A phenylalanine sits on a helix of the target, an Archease domain-containing protein from Nitrososphaeria, among acidic side chains and a short way from a patch of leucine and isoleucine. A 63-residue minibinder lays two helices across this site. All structures and effects described here come from a structural model, so they are plausible but untested predictions.

Target sequence: MFLDSVEYLDHMTDAYLRIRGQTMNEAFEYSAMGLVNIMYDIENIEKKQQIPIFAEGDELENLLFDWLDKILLMMLIDKVIFSKFKIEITFDESSNRYLLTGYGEGELVDISKHELKVEIKGITYHEMKILNYKDTNETIIEYIVDL

Starting binder, the first lead: MRLTIEEWGEKYYPKHAEQQMKRIRVLERTEDEEERERIKKELYERTDNFMRRFRKHVRELRQ

Folding the sequences together gives this model.
């Protein structure tokens, strides 16, 4: 379950997340769900539409940053919030870059249904980590957001 | 001396994020649909430009 895979750690005025996924794809998916859940109660978000999302990075942390920042902007600019993601990460040899393709499932913010819990000001690169344990099929993501 | 990836992000992202939030506040107050779309396009373009510069820095450190 998503809530078993995401921890919210104490960190003064910021939010610190630790995510456990069985694959890199799943860890990235859960990292975005964790981000959404800071701003809105993810259990109140219906899967009314699918929205394509793309990200890229020259290394995995750079890709993760792009991934999370795009989702944050979609929430802040387009007022679209998501309850589930389905993505695939590949390494593109022609551009020498990681690519993330996929979509989020969710709906437009409806103020009669969705209460804003706290507004996120940004993603930070500080202490962002991706740890991939092939022996146990486990990927750990840690990141901090400014509130 | 070249900034590390973390140092580059910590140096440049806060101002970028602040500018984005200021424009988001303008978007929230804007009623004209044509102007709203212009502001949205600007916000996404600024993010794309920021990330392109960030990726360029990462590439240069790896060379």
């Amino acid at each position: 379950m998503f809530l078993d895979s995401v921890e919210y750690l104490d960190h003064m005025t910021d939010a610190y997340l630790r995510i456990r996924g069985q694959t890199m794809n799943e860890a990235f998916e859960y990292s975005a769900m964790g981000l959404v859940n800071i701003m809105y109660d993810i259990e109140n978000i219906e899967k009314k539409q699918q929205i394509p999302i793309f990200a890229e990075g020259d290394e995995l942390e750079n890709l993760l940053f792009d991934w999370l920042d795009k989702i944050l902007l979609m929430m802040l600019i387009d007022k679209v919030i998501f309850s589930k993601f389905k993505i695939e990460i590949t390494f593109d040899e022609s551009s020498n870059r990681y690519l993330l393709t996929g979509y989020g499932e969710g709906e437009l913010v409806d103020i009669s249904k969705h209460e804003l819990k706290v507004e996120i000001k940004g993603i930070t690169y500080h202490e962002m980590k991706i740890l991939n344990y092939k022996d146990t099929n486990e990927t750990i993501i840690e990141y901090i957001v400014d509130l | 001396m070249r900034l590390t990836i973390e140092e580059w992000g910590e140096k440049y992202y806060p101002k970028h994020a602040e500018q984005q939030m200021k424009r988001i506040r303008v978007l929230e107050r804007t009623e004209d649909e044509e102007e709203r779309e212009r502001i949205k396009k600007e916000l996404y373009e600024r993010t794309d430009n920021f990330m392109r510069r960030f990726r360029k820095h990462v590439r240069e450190l790896r060379q």

Each trial makes substitutions in the binder and is compared with the current lead, which stays in place unless a variant beats it.

In which direction does L43N+D48S shift affinity for the target?

Prediction: Downward; affinity likely drops sharply. In the binder's second helix, Leu43 rests against the target's Ile77, while Asp48 only grazes its Lys70. The model cannot place the variant reliably. Putting polar asparagine beside a hydrophobic side chain is a plausible cause, but the two substitutions cannot be separated.

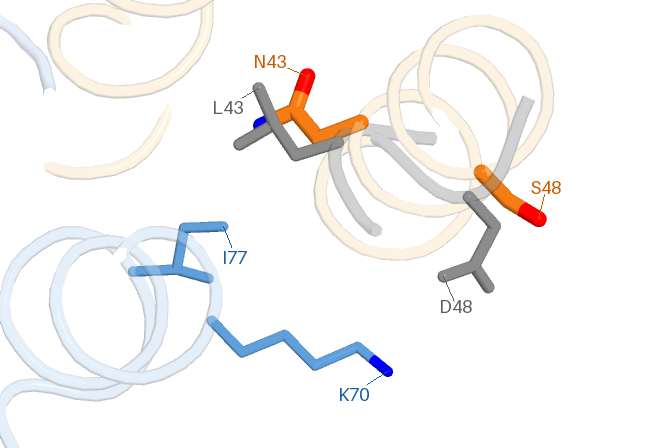
L43N+D48S overlaid on the earlier pose near target Lys70 and Ile77, with old side chains gray, new ones orange and target residues blue. Here and below, any dashes link polar atoms that lie close in one sampled model; some don't hold up in repeat predictions, and the text doesn't count them.

How would binding shift if the binder took on M21N+K40F?

Prediction: It would likely weaken greatly. Binder Met21 lightly brushes the target's Leu76, Glu119 and Lys121, and Lys40 lies along target Ile77 while forming a salt bridge with Asp78. Phenylalanine cannot supply that charge. With no dependable pose for the variant, however, the cause stays uncertain.

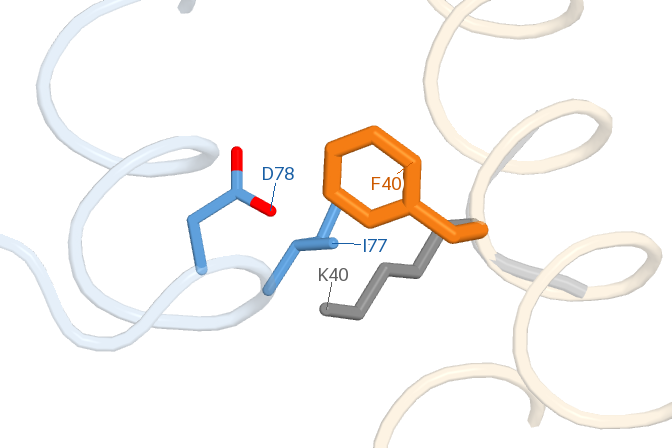
K40F overlaid on the earlier pose, beside target Ile77 and Asp78.

How does E6N+V58Y alter the interaction between binder and target?

Prediction: The interaction is diminished. In the binder's first helix, Glu6 touches and hydrogen-bonds to target His126, whereas the shorter Asn6 only skims target Tyr125. Tyr58 keeps valine's contacts with the target's Asp58 and Glu59 and adds a hydrogen bond to Glu59. Losing the histidine may outweigh that gain.

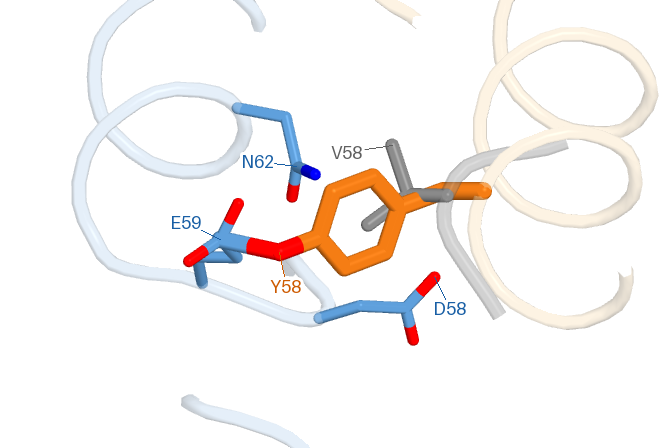
V58Y with target Asp58, Glu59 and Asn62.

M21K: keep or toss, binding-wise?

Prediction: Toss; binding likely worsens. Methionine's faint contacts with target Leu76 and Glu119 disappear, leaving the new lysine just within reach of target Lys121. A positive charge may be unwelcome beside another, though such light contacts explain little.

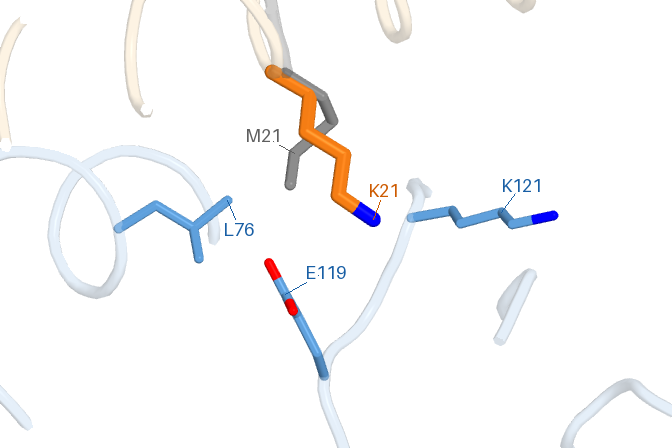
M21K with target Leu76, Glu119 and Lys121.

True or false: would E6L boost the binder's affinity?

Prediction: False; affinity likely goes down. Leucine finds the target's Glu61 and Tyr125 but gives up the hydrogen bond to His126. Binder Ile5 also leaves Tyr125, and binder Arg59 loses its salt bridge to target Asp58. Both replacements of Glu6 abandon the histidine, suggesting that glutamate's reach and polarity matter here.

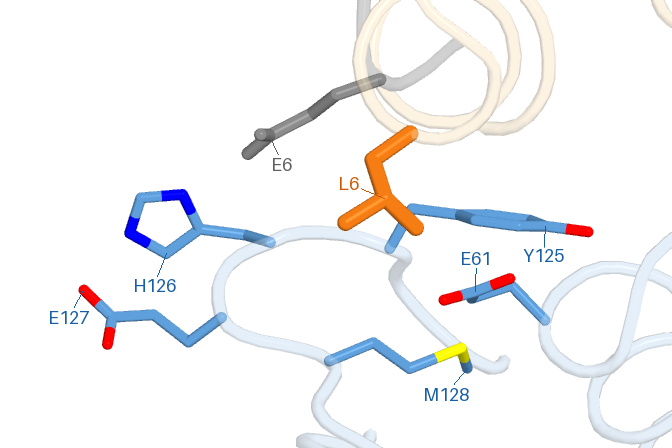
E6L with target Glu61, Tyr125, His126 and Glu127.

Which way does R25H+Y44F move affinity?

Prediction: Downward, and probably by a lot. Binder His25 still reaches target Glu119, but with a hydrogen bond in place of arginine's salt bridge. Phe44 stays against target Ile77 and Asp78, yet lacks the hydroxyl that bonds to Asp78, and binder Lys40 loses its salt bridge there too. These polar losses probably add up, in unknown shares.

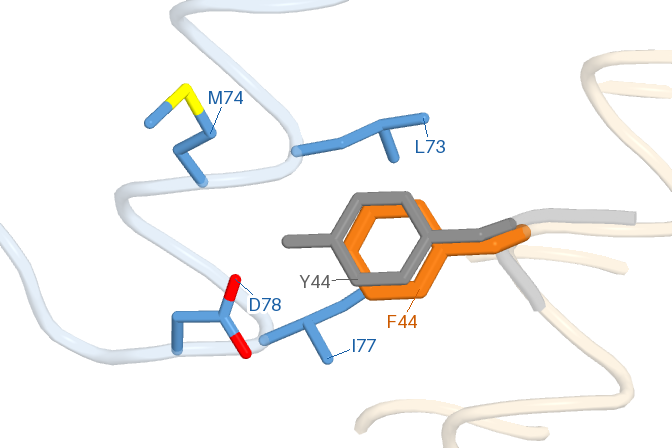
Y44F with target Leu73, Met74, Ile77 and Asp78.

What would happen to binding with A17R+Y44I?

Prediction: It would likely become far weaker, and no trustworthy pose emerges. Binder Ala17 sits at the fringe of target Lys121, where arginine would bring bulk and a like charge. Isoleucine at 44 removes both the ring that covers target Ile77 and the hydroxyl that bonds to Asp78. Either could be responsible.

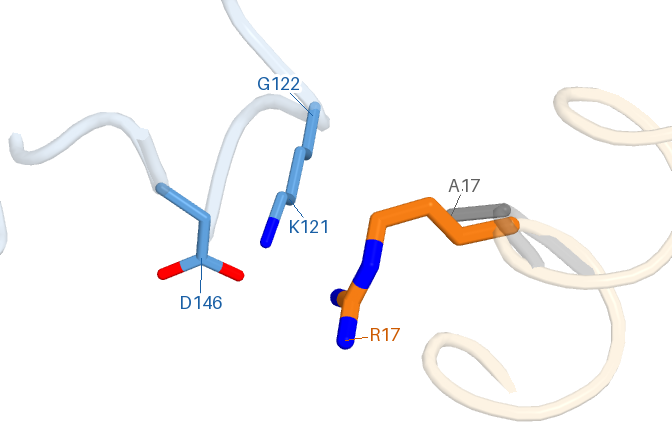
A17R overlaid on the earlier pose, near target Lys121, Gly122 and Asp146.

What does Y13W+Q20E do to the interaction?

Prediction: The interaction is diminished. Binder Tyr13 nestles against the target's Phe65, Gly122 and Ile123, hydrogen-bonding to Asp69 and the Ile123 backbone. Tryptophan keeps Phe65 and the backbone bond but loses the rest, suggesting a poorer fit. Glu20, like glutamine, hardly reaches target Leu73, and its charge may also cost something.

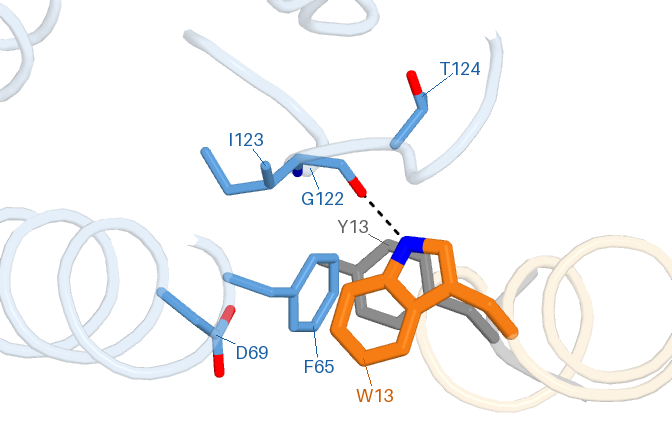
Y13W with target Phe65, Asp69, Gly122 and Ile123.

Is E10R one to keep or to toss?

Prediction: Toss; binding likely worsens. Binder Glu10 hydrogen-bonds to target His126, which arginine merely brushes. A carboxylate can accept a hydrogen bond from histidine and arginine's charged tip cannot, which may explain the decline.

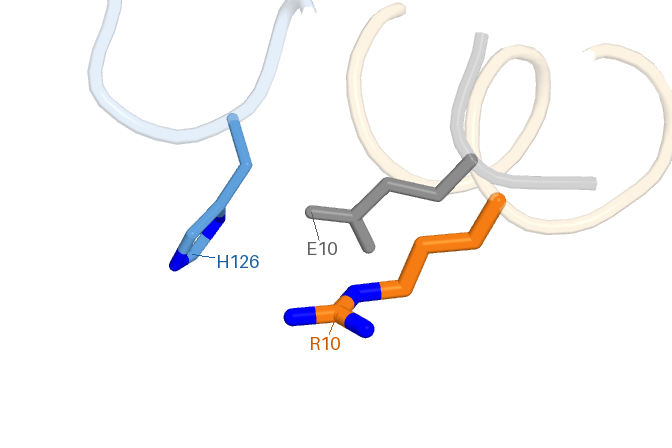
E10R beside target His126.

True or false: does T47I raise affinity?

Prediction: False; affinity likely falls steeply. Both threonine and isoleucine at this second-helix position touch target Leu73, so the contacts do not explain the drop. With target Asp69 nearby, a wholly nonpolar side chain may be a poor match.

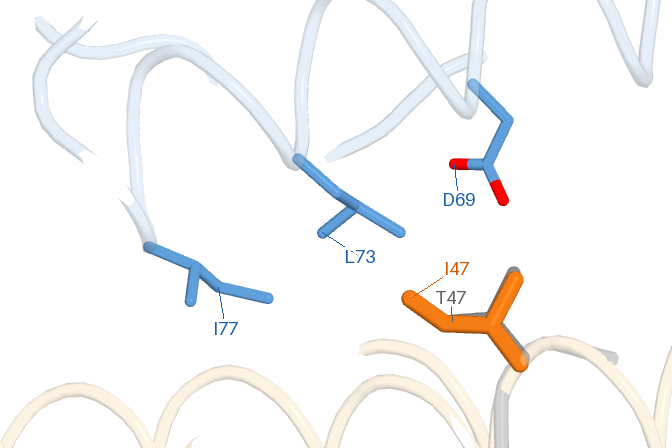
T47I with target Asp69, Leu73 and Ile77.

In which direction does K40I+F54W push affinity?

Prediction: Downward; affinity likely drops. Binder Ile40 retains contact with target Ile77 but forfeits the salt bridge to Asp78. Trp54 meets the same target rings as phenylalanine, Phe65 and Tyr125. The missing charge is the more visible loss, although the larger ring could contribute.

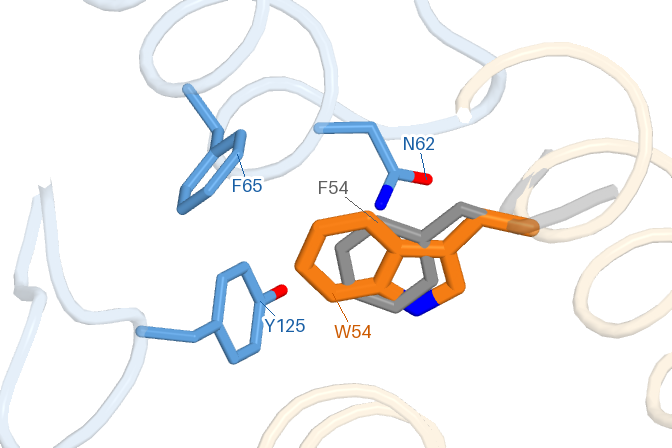
F54W with target Asn62, Phe65 and Tyr125.

How would binding respond to Q20M?

Prediction: It would probably strengthen. In the binder's first helix, glutamine only grazes target Leu73, while methionine settles against it. A flexible, nonpolar side chain seems to suit this leucine better than an amide does. Binder Thr47 also gains a hydrogen bond to target Asp69. The Q20M variant becomes the current lead.

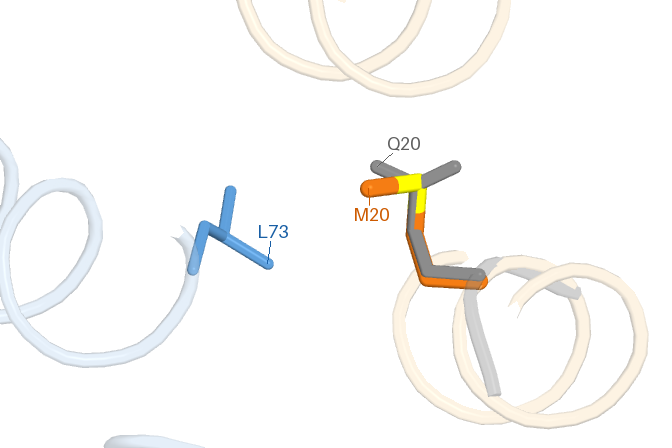
Q20M beside target Leu73.

How does Y13E+R59N change the interaction?

Prediction: The interaction is greatly diminished. Binder Glu13 still touches target Phe65 but loses tyrosine's contacts with Gly122 and Ile123, including the backbone hydrogen bond. Asn59 gives up arginine's salt bridge and scarcely reaches target Asp58. Two separate footholds are weakened, and both may matter.

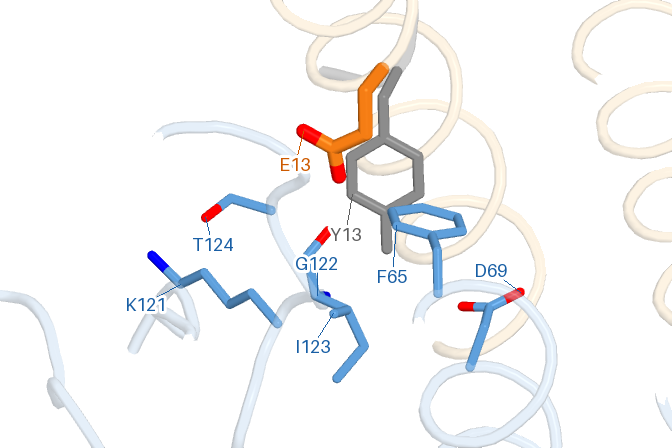
Y13E with target Phe65, Asp69, Gly122 and Ile123.

R59D: keep or toss?

Prediction: Toss; binding likely worsens. Near the end of the second helix, binder Arg59 pairs with target Asp58, though it also lies near target Arg97. Aspartate replaces that pairing with a like charge beside Asp58. Escaping Arg97 apparently does not make up for it.

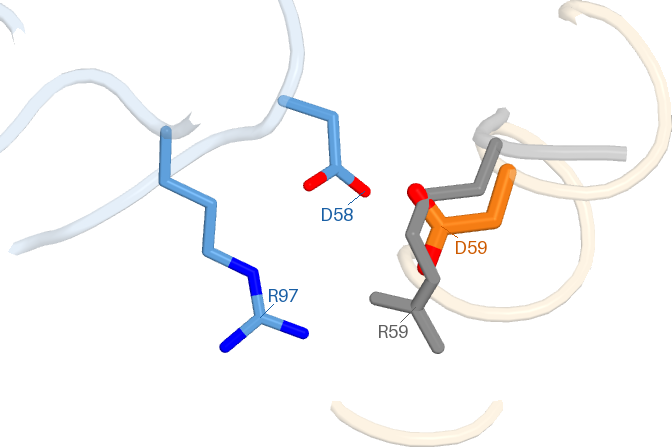
R59D with target Asp58 and Arg97.

True or false: would M51T+F54D improve affinity?

Prediction: False; affinity likely goes far down. Binder Met51 spans target Phe65 and Asp66, whereas threonine reaches only Phe65. Binder Phe54 lies against target Phe65 and Tyr125, but aspartate holds no lasting contact. Binder Arg55 also shifts from target Glu56 to Asn62. Stripping nonpolar cover from the aromatic patch is a likely cause.

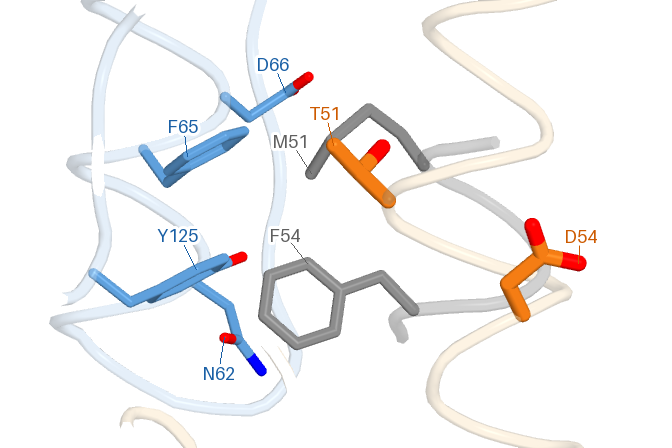
M51T+F54D with target Asn62, Phe65, Asp66 and Tyr125.

Which way does L27Y send affinity?

Prediction: Downward; affinity likely drops. Leucine and tyrosine at this first-helix position both lean on target Ile77, and the contacts offer no clear explanation. The smaller aliphatic side chain may simply fit better.

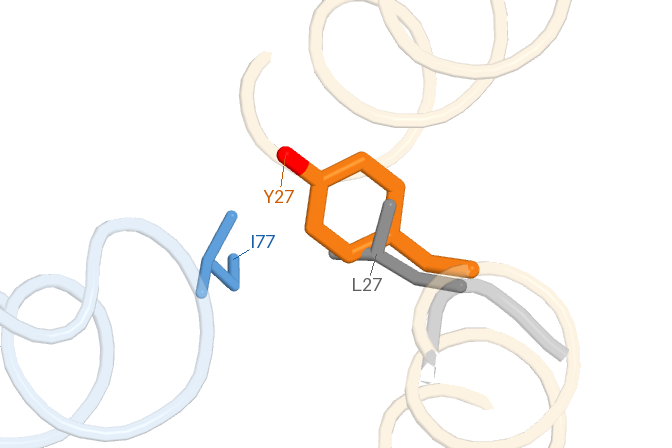
L27Y beside target Ile77.

How would binding shift with M51K+R59V?

Prediction: It would likely weaken substantially. Binder Lys51 gains a salt bridge to target Asp66, but leaves Phe65 and comes near the positive Lys70. Val59 has no stable target contact, so the pairing with target Asp58 goes too. The new salt bridge seems too little to offset these changes together.

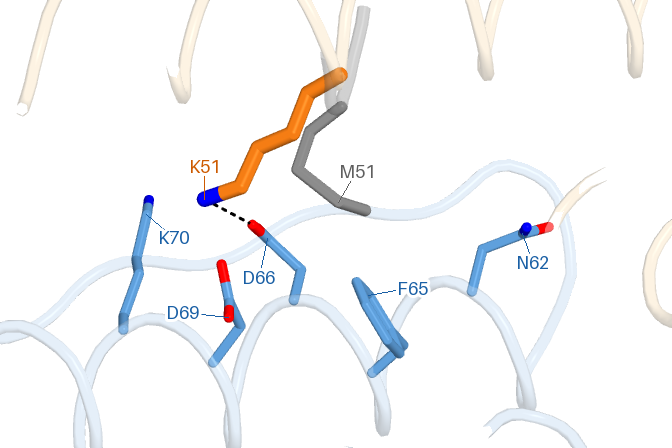
M51K with target Phe65, Asp66, Asp69 and Lys70.

What effect does G9M+T47R have on the interaction?

Prediction: The interaction is enhanced. Binder Gly9 makes no lasting target contact, while Met9 reaches Phe65 and Tyr125. Arg47 keeps threonine's contact with target Leu73, forms salt bridges to Asp66 and Asp69, and hydrogen-bonds to the Asp66 backbone. These gains appear to outweigh its closeness to target Lys70 and the loss of the binder's Glu10 bond to His126 and Arg55 bridge to Glu56. Neither substitution is tested alone, so the credit is shared. This variant becomes the current lead.

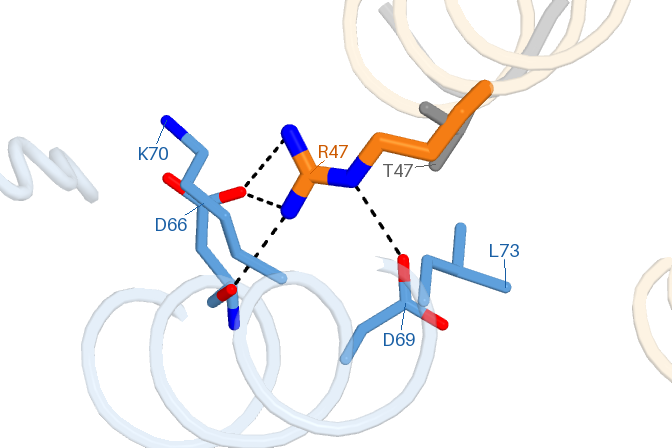
T47R with target Asp66, Asp69, Lys70 and Leu73.

The best design overall carries G9M+Q20M+T47R. It is predicted to bind far better than the starting binder, with a confidently modelled interface.

Final sequence: MRLTIEEWMEKYYPKHAEQMMKRIRVLERTEDEEERERIKKELYERRDNFMRRFRKHVRELRQ

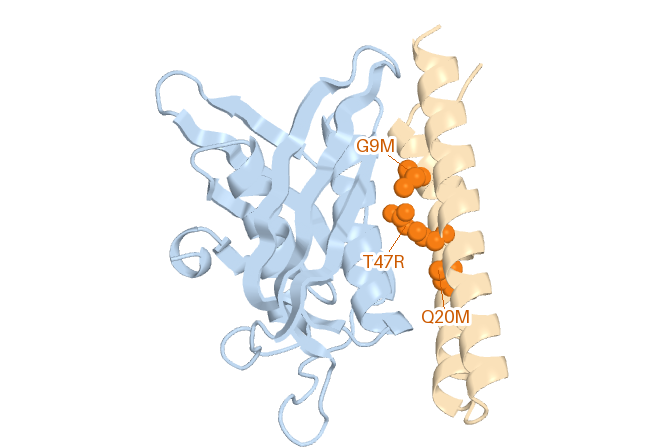
The final complex, with the target pale blue, the binder pale orange and side chains that differ from the start as orange spheres.

What, then, does this target want from a binder?

The predictions favor nonpolar cover over two patches. Around target Phe65 and Tyr125, that means binder Met9, Met51 and Phe54, with Tyr13 also bonding to the target's Ile123 backbone. Along target Leu73, Leu76 and Ile77, it means binder Met20, Ile24, Leu27, Leu43 and Tyr44.

They also favor well-placed polar partners: binder Arg47 for target Asp66 and Asp69, Lys40 and the Tyr44 hydroxyl for target Asp78, Arg25 for target Glu119, Glu6 for target His126, and arginines at binder positions 59 and 62 near target Asp58. Several of these preferences rest on paired substitutions or modelled contacts alone, so they are less certain than those at positions 6, 20 and 59.

The predictions disfavor trading the binder's nonpolar contacts for short polar or charged side chains, placing an acid at 59, or putting a positive charge at 10 or 21. Added bulk is not enough either: variants with larger rings at 13, 27, 54 or 58, or isoleucine at 47, are all expected to bind less well.